Minibinder substitutions against XisI

Target, the XisI protein from Cyanophyceae: MENLNYQEAIEKILSDFSEMVVSKGEEVEIICDRVSGHYLVMVLGWHNQIRVYGSLVHIDLKDDKIWIQQDRTDTGIAKELVSMGISKSDIVLAFKSTFLRKFTEYAS

Starting design, a 90-residue minibinder: SEEEAQLRRAGYLEELARQIRATEGLREKMRLIEEFDRNFAVFASRAEKMNLSKRMKATVRKMAKIKDEIDEIKEKVKELLIKELAEALQ

Structure prediction before any mutation:
């Protein structure tokens, strides 16, 4: 039940971000695997003859924490989660090494 | 001393960050970012193995904030380089 509220917060962030990216002309896909706890926004398309493909946002929900693997948002996913009432101790900046996480306000 | 060496590495990282912010050419900016990343990796690796004084903890925190800034710039530069190439192919 507690993870359901985190799932809803994550999905809102993905939806809002995806709408913004689409408004700029990019094609995206939202991938939500609630069973395994994987939440992604992927860009996929072409600019002329250049392939545009990759992850823009990747969040894992595991070990009762929100792990931010990739954050291409301007606002910062961790800040948005905190503004929604999620404790900093439940958020991991997974794109940082474990050593460097110790120098953040978030969980290691 | 190890602390003096780390302070010198931090100073160089700060100088590279200053150059990155000031450089307009996307390819030169990316070259400077790559050099920053190589030097930051050494700084962080050495810091992980040290018993950190209060001064060194503050220095690591400062360098980590600069690294965050450089990472944001790096993503913007990548984005702009893709746009530049796409424009050239029109």
């Amino acid at each position: 039940m507690e993870n359901l509220n985190y799932q809803e917060a994550i999905e809102k962030i993905l939806s809002d971000f995806s709408e913004m990216v689409v408004s700029k002309g990019e094609e995206v896909e939202i991938i939500c695997d609630r069973v395994s706890g994987h939440y992604l926004v992927m860009v996929l398309g072409w600019h002329n003859q250049i392939r545009v493909y990759g992850s823009l946002v990747h969040i894992d929900l595991k070990d009762d924490k929100i792990w931010i693997q990739q954050d291409r948002t301007d606002t910062g996913i961790a800040k948005e989660l905190v503004s929604m009432g999620i404790s900093k101790s439940d958020i991991v900046l997974a794109f940082k090494s474990t050593f460097l996480r110790k120098f953040t306000e978030y969980a290691s | 001393s190890e602390e003096e060496a780390q302070l010198r590495r931090a100073g160089y990282l700060e100088e590279l960050a200053r150059q990155i912010r000031a450089t307009e050419g996307l390819r030169e900016k990316m070259r400077l970012i790559e050099e920053f990343d190589r030097n930051f990796a050494v700084f962080a690796s050495r810091a992980e193995k040290m018993n950190l004084s209060k001064r060194m903890k503050a220095t690591v925190r400062k360098m980590a904030k600069i690294k965050d800034e450089i990472d944001e710039i790096k993503e913007k530069v990548k984005e702009l380089l893709i746009k530049e190439l796409a424009e050239a192919l029109q």

The site on XisI has a hydrophobic helical patch of F99, L100 and F103, a charged region around D71, R72, D74 and K96, and a strand-and-loop segment from H47 to I50. In the starting binder, F40, A47 and E48 of helix 2, loop residue L52, and V60 and R61 of helix 3 cover the patch. Further along helix 3, D68 forms a salt bridge with target K96, while E75 and E79 pair with target R72. Binder L85 and L89 rest on target I50, and binder A86 makes a backbone hydrogen bond to target N48.

All structures and binding effects here are computed predictions, not measurements. Each candidate is built on the template, the best design so far, which is initially the starting design.

Candidate 1. The A64L/E75F variant is predicted to bind the target more strongly than the template. Binder A64 has no stable contact, whereas L64 reaches target K96, L100 and F103, plausibly filling a hydrophobic gap. F75 stays against target R72 but gives up the salt bridge. Elsewhere, binder A44 gains target L100, L52 gains target F103, and V60 loses target F99. Neither substitution can be credited alone, and both enter the template.

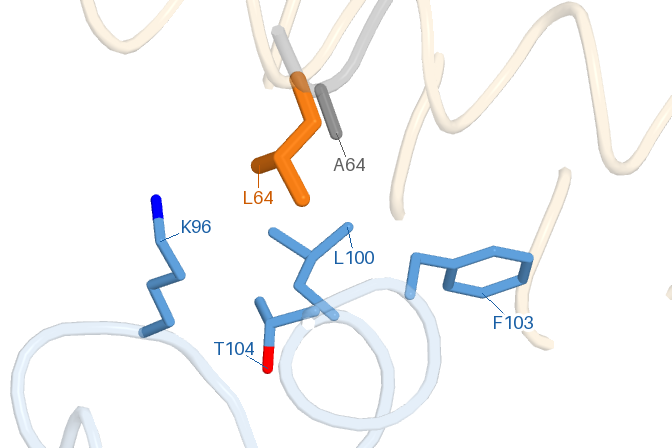
A64L with target K96, L100, F103 and T104, showing the old side chain in gray, the new one in orange and target residues in blue. These views use one predicted model apiece and draw its polar contacts as dashes; the text follows the consensus of the predictions, so the two can differ.

Candidate 2. Versus the template, E48D/L64K is predicted to be a far weaker binder. In the template, E48 lies against target F99 and L64 against target K96, L100 and F103; the variant cannot be placed reliably. Burying a lysine beside target K96 is a likely cost, although the shorter D48 may also matter.

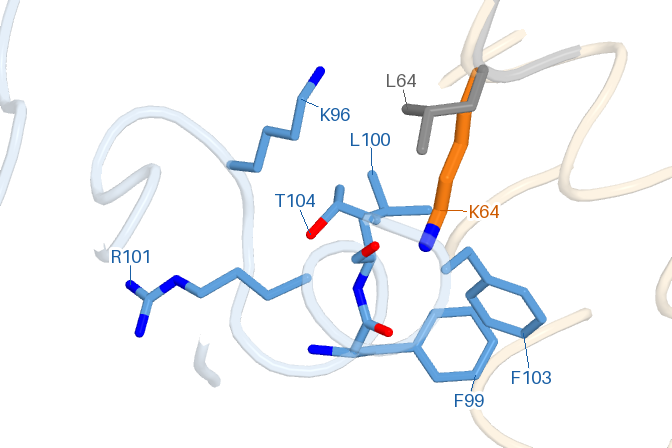
L64K, laid onto the template's pose, with target K96, F99, L100, R101, F103 and T104.

Candidate 3. The L52Y/F75W change seems to hurt predicted binding. In the binder's loop, L52 touches both target F99 and F103, while Y52 keeps only F99. W75 retains target R72 and adds target L56. The tyrosine may fit the patch less well, but the two effects are not separated.

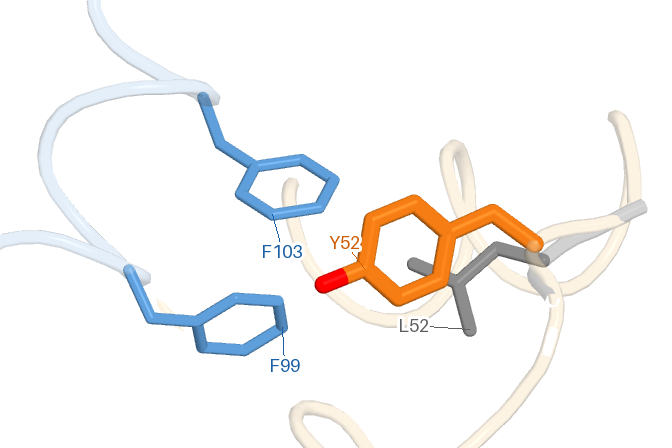
L52Y with target F99 and F103.

Candidate 4. The modelled affinity conferred by L52W/L64M trails that of the template by a wide margin. W52 still meets target F99 and F103, and M64 still meets target K96, L100 and F103. With the same partners before and after, the contacts do not explain the drop.

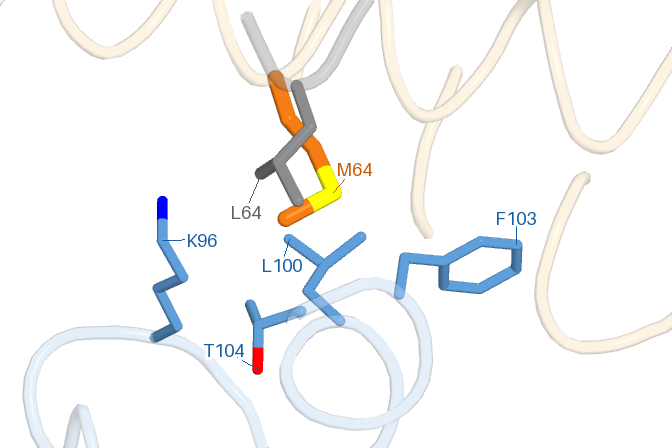
L64M with target K96, L100, F103 and T104.

Candidate 5. Computed against the template, L52F/F75I is negative for binding. Like the earlier tyrosine, F52 holds target F99 and loses F103. I75 remains on target R72, and binder A44 loses target L100. All three aromatic replacements of L52 accompany a decline, which suggests that leucine's smaller, branched shape suits this spot, though each comes with a second substitution.

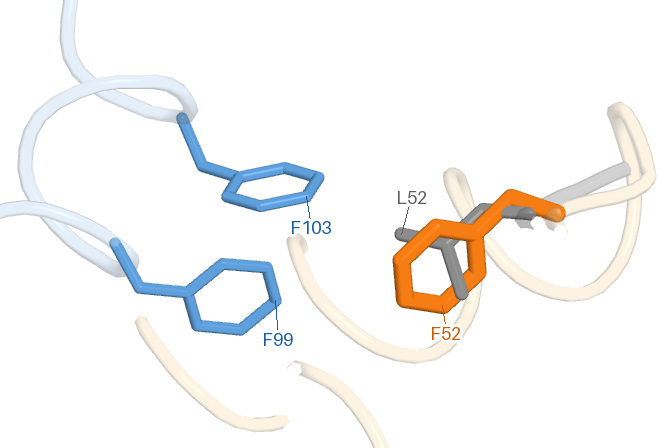
L52F with target F99 and F103.

Candidate 6. It seems from the prediction that A47Y/E48V binds much less strongly than the template. Both original residues face target F99 from helix 2, and the variant has no dependable binding arrangement. A tyrosine may be too large for the alanine's space, and valine is both shorter than glutamate and less favorable in a helix.

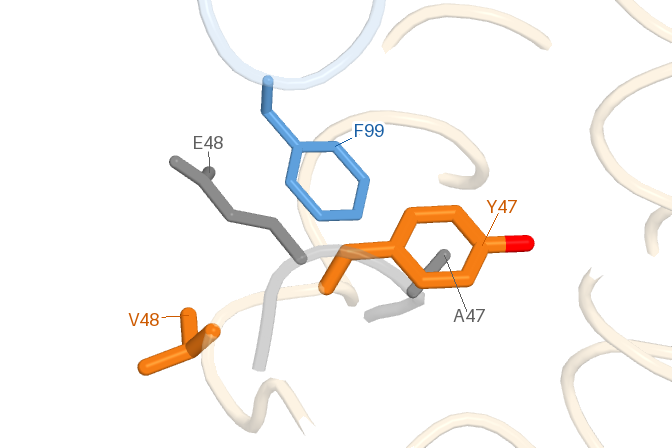
A47Y and E48V with target F99.

Candidate 7. Versus the template, V60I/K78E is expected to be the stronger binder. I60 keeps the valine's contact with target F103 using a slightly larger side chain. K78 has no consistent partner, whereas E78 forms a salt bridge with target R72. The charge reversal is a plausible contributor, but its share is not isolated. Both substitutions join A64L and E75F in the template.

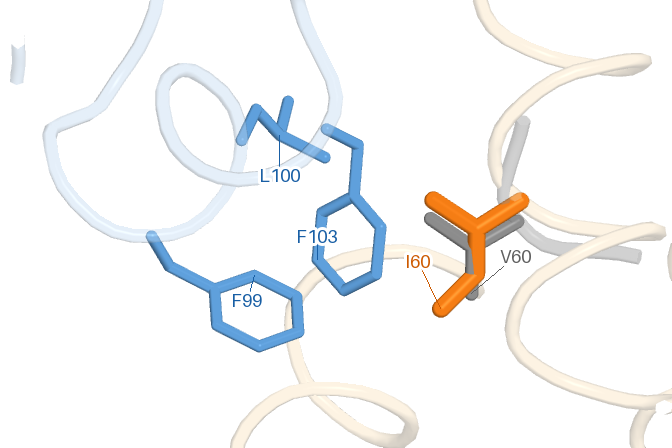
V60I with target F99, L100 and F103.

Candidate 8. The K54P/L85E change seems to do little to modelled binding. Binder position 54 has no lasting target contact as either lysine or proline. E85 lies on target I50 as the leucine does, perhaps through the nonpolar part of its side chain. The template is unchanged.

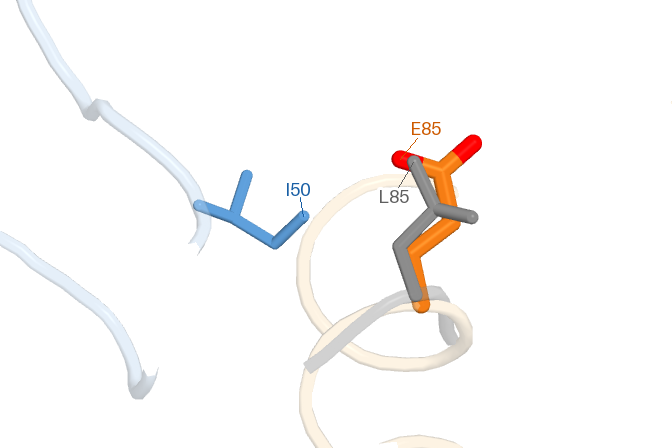
L85E with target I50.

Candidate 9. The predicted affinity with F75W/L89M roughly equals that of the template. W75 replaces one aromatic surface against target R72 with another. M89 keeps the leucine's contacts with target Q49 and I50 and adds N48, for no net benefit in this pair. Neither is kept. The tolerance of W75 here points toward L52Y as the liability in candidate 3, although the templates differ.

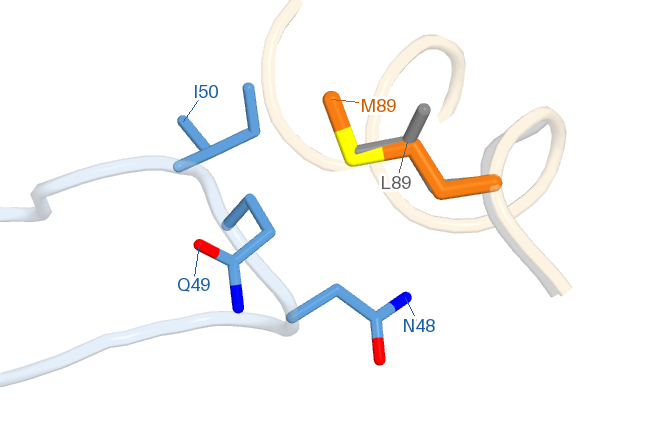
L89M with target N48, Q49 and I50.

Candidate 10. For I60L/E78D against the template, the computed outcome is negative for binding. L60 adds target F99 to the existing F103 contact, but D78 only grazes target R72, and the salt bridge is gone. Aspartate has the same charge as glutamate with one less methylene, so insufficient reach is a reasonable explanation. A cost from L60 cannot be excluded.

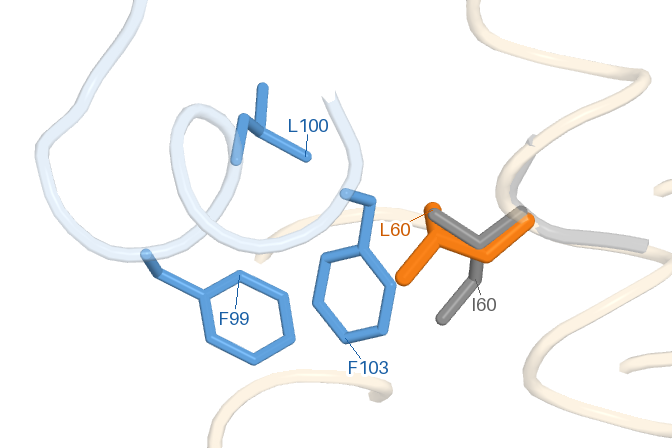
I60L with target F99, L100 and F103.

Candidate 11. The F40Y/D68W variant is modelled as binding less strongly than the template. Y40 stays on target L100, as the phenylalanine does. W68 loses the aspartate's salt bridge to target K96 and finds no stable contact in return. The missing charge pair is the most visible cost, though the added hydroxyl at position 40 may contribute.

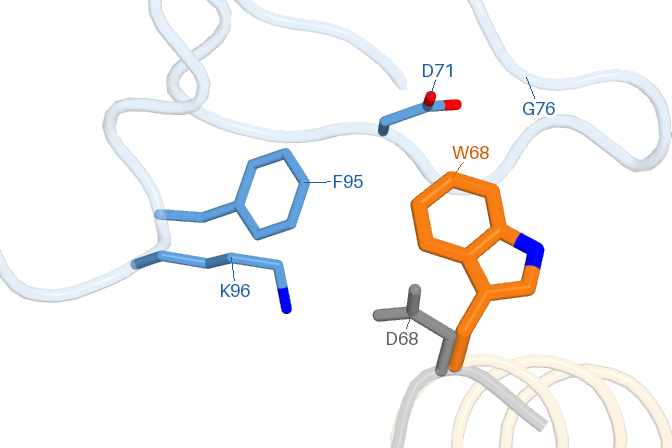
D68W with target D71, G76, F95 and K96.

Candidate 12. Versus the template, R61Y/L89N is predicted to be about as good a binder. R61 rests against target F103, which Y61 only brushes. N89 trades the leucine's contacts with target Q49 and I50 for contact with target N48 and a hydrogen bond to its backbone. That polar interaction may offset the lost packing. The template stays as it is.

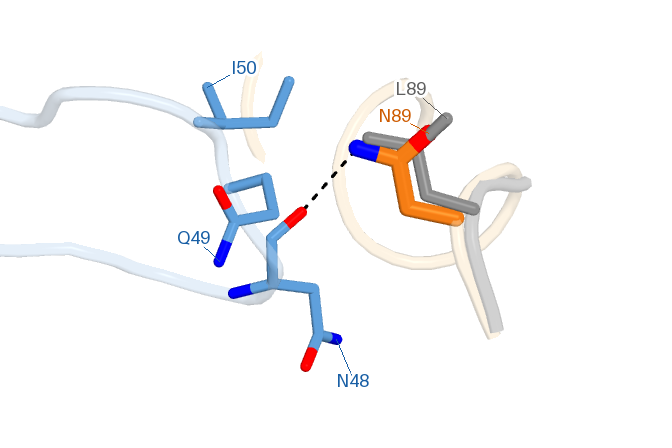
L89N with target N48, Q49 and I50.

Candidate 13. The I60W/D68S change seems to hurt computed binding severely. In the template, I60 touches target F103 and D68 pairs with target K96; the variant's placement is too uncertain to assign contacts. Tryptophan may crowd the hydrophobic patch, while serine cannot supply the negative charge.

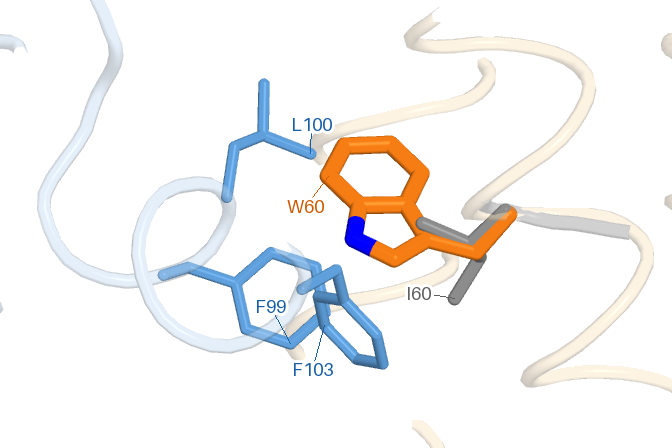
I60W, laid onto the template's pose, with target F99, L100 and F103.

Candidate 14. The expected affinity with D68E/F75E trails that of the template. E68 preserves the salt bridge to target K96. E75 lies against target R72 as F75 does, without regaining the salt bridge seen in the starting design. The partners are unchanged, so the contacts leave this decline unexplained.

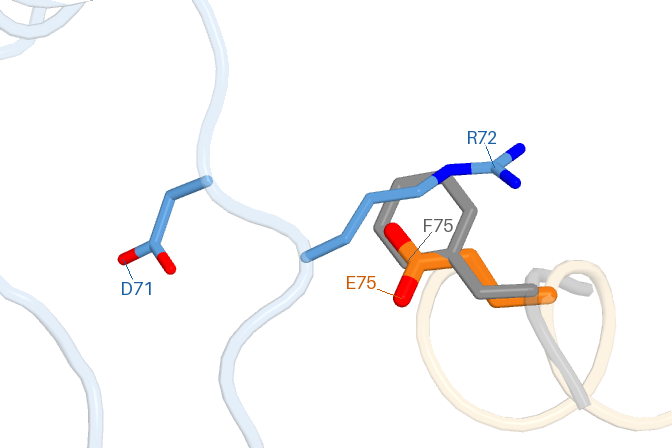
F75E with target D71 and R72.

Candidate 15. Computed against the template, E72A/E78Q is essentially flat for binding. Binder E72 makes only marginal contact with target D74, so alanine removes little. Q78 replaces the salt bridge to target R72 with a hydrogen bond. Taken with the aspartate in candidate 10, this suggests that reach matters more than formal charge at position 78. Neither substitution is carried forward.

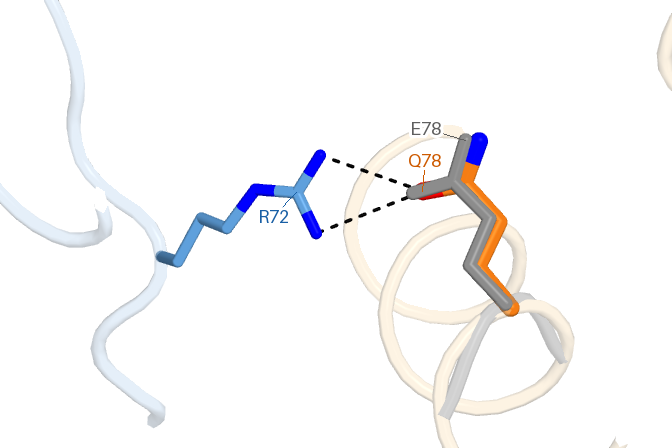
E78Q with target R72.

Candidate 16. The L85F/A86Y variant is predicted to bind less strongly than the template. F85 stays on target I50. Y86 leans on target N48 but loses the alanine's backbone hydrogen bond to it and the contact with target H47. Binder L89 also leaves target I50. The two larger side chains may keep the end of helix 3 from seating closely.

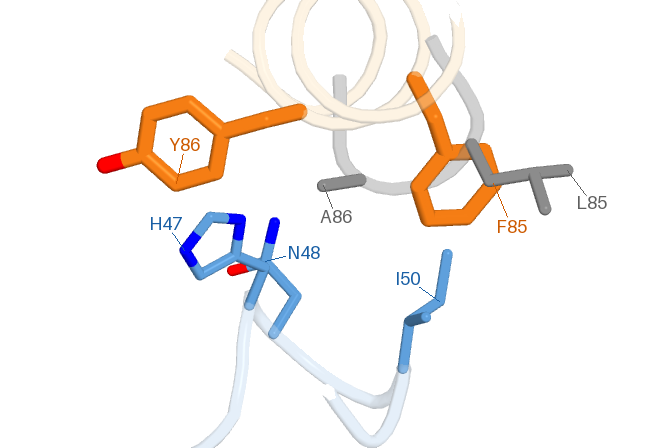
A86Y and L85F with target H47, N48 and I50.

Candidate 17. Versus the template, A58E/F75N is modelled as a comparable binder. Binder position 58 has no steady partner before or after. N75 keeps contact with target R72 and adds a hydrogen bond to it, which may compensate for the missing ring. The template is retained.

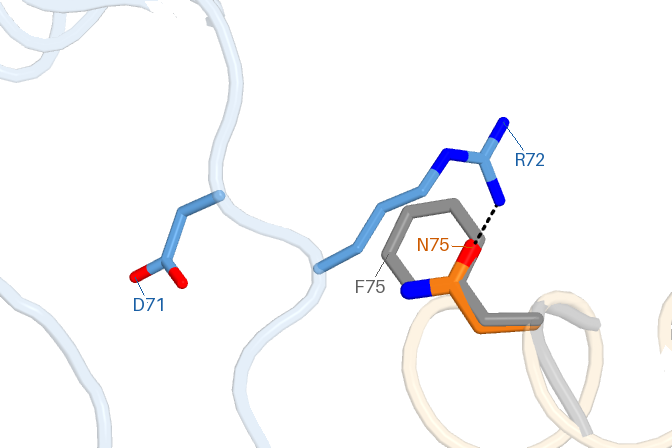
F75N with target D71 and R72.

The best design overall is candidate 7, which carries A64L, E75F, V60I and K78E. It has a confidently modelled interface and is predicted to bind far better than the starting design.

Final sequence: SEEEAQLRRAGYLEELARQIRATEGLREKMRLIEEFDRNFAVFASRAEKMNLSKRMKATIRKMLKIKDEIDEIKFKVEELLIKELAEALQ

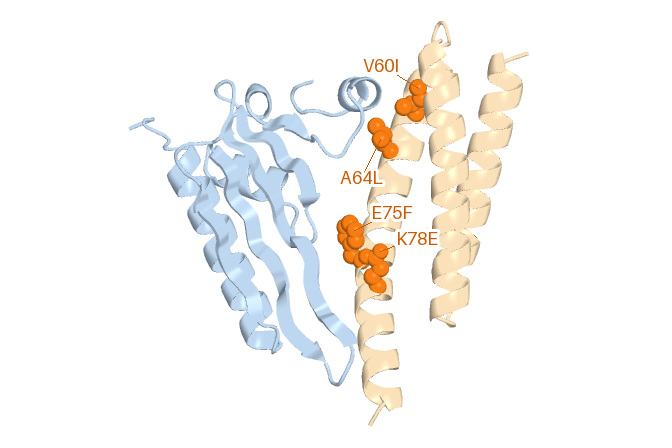
The whole final complex, with the target in pale blue, the binder in pale orange and the side chains that differ from the start as orange spheres.

At the target's F99, L100 and F103 patch, the predictions favor medium-sized aliphatic side chains: binder L52, I60 and L64, surrounded by F40, A44, A47, E48, K57 and R61. Variants with aromatics at 47, 52 or 60, or with lysine or methionine at 64, all fare worse, often much worse. Because every candidate pairs two substitutions, these and the following preferences are inferences.

In the charged region, the predictions favor binder D68 opposite target K96, and a side chain at 78 long enough to bond with target R72, either glutamate or glutamine. Binder K76 also pairs with target D74 in the final design. Position 75 accommodates phenylalanine, tryptophan or asparagine against target R72, so a ring appears optional. Removing the acid at 68 or shortening the one at 78 is best avoided.

At target H47 to I50, the predictions tolerate glutamate at binder position 85 and methionine or asparagine at 89, with no advantage over the leucines. They favor keeping the small A86 with its backbone hydrogen bond to target N48, and avoiding a pair of bulky aromatics at 85 and 86.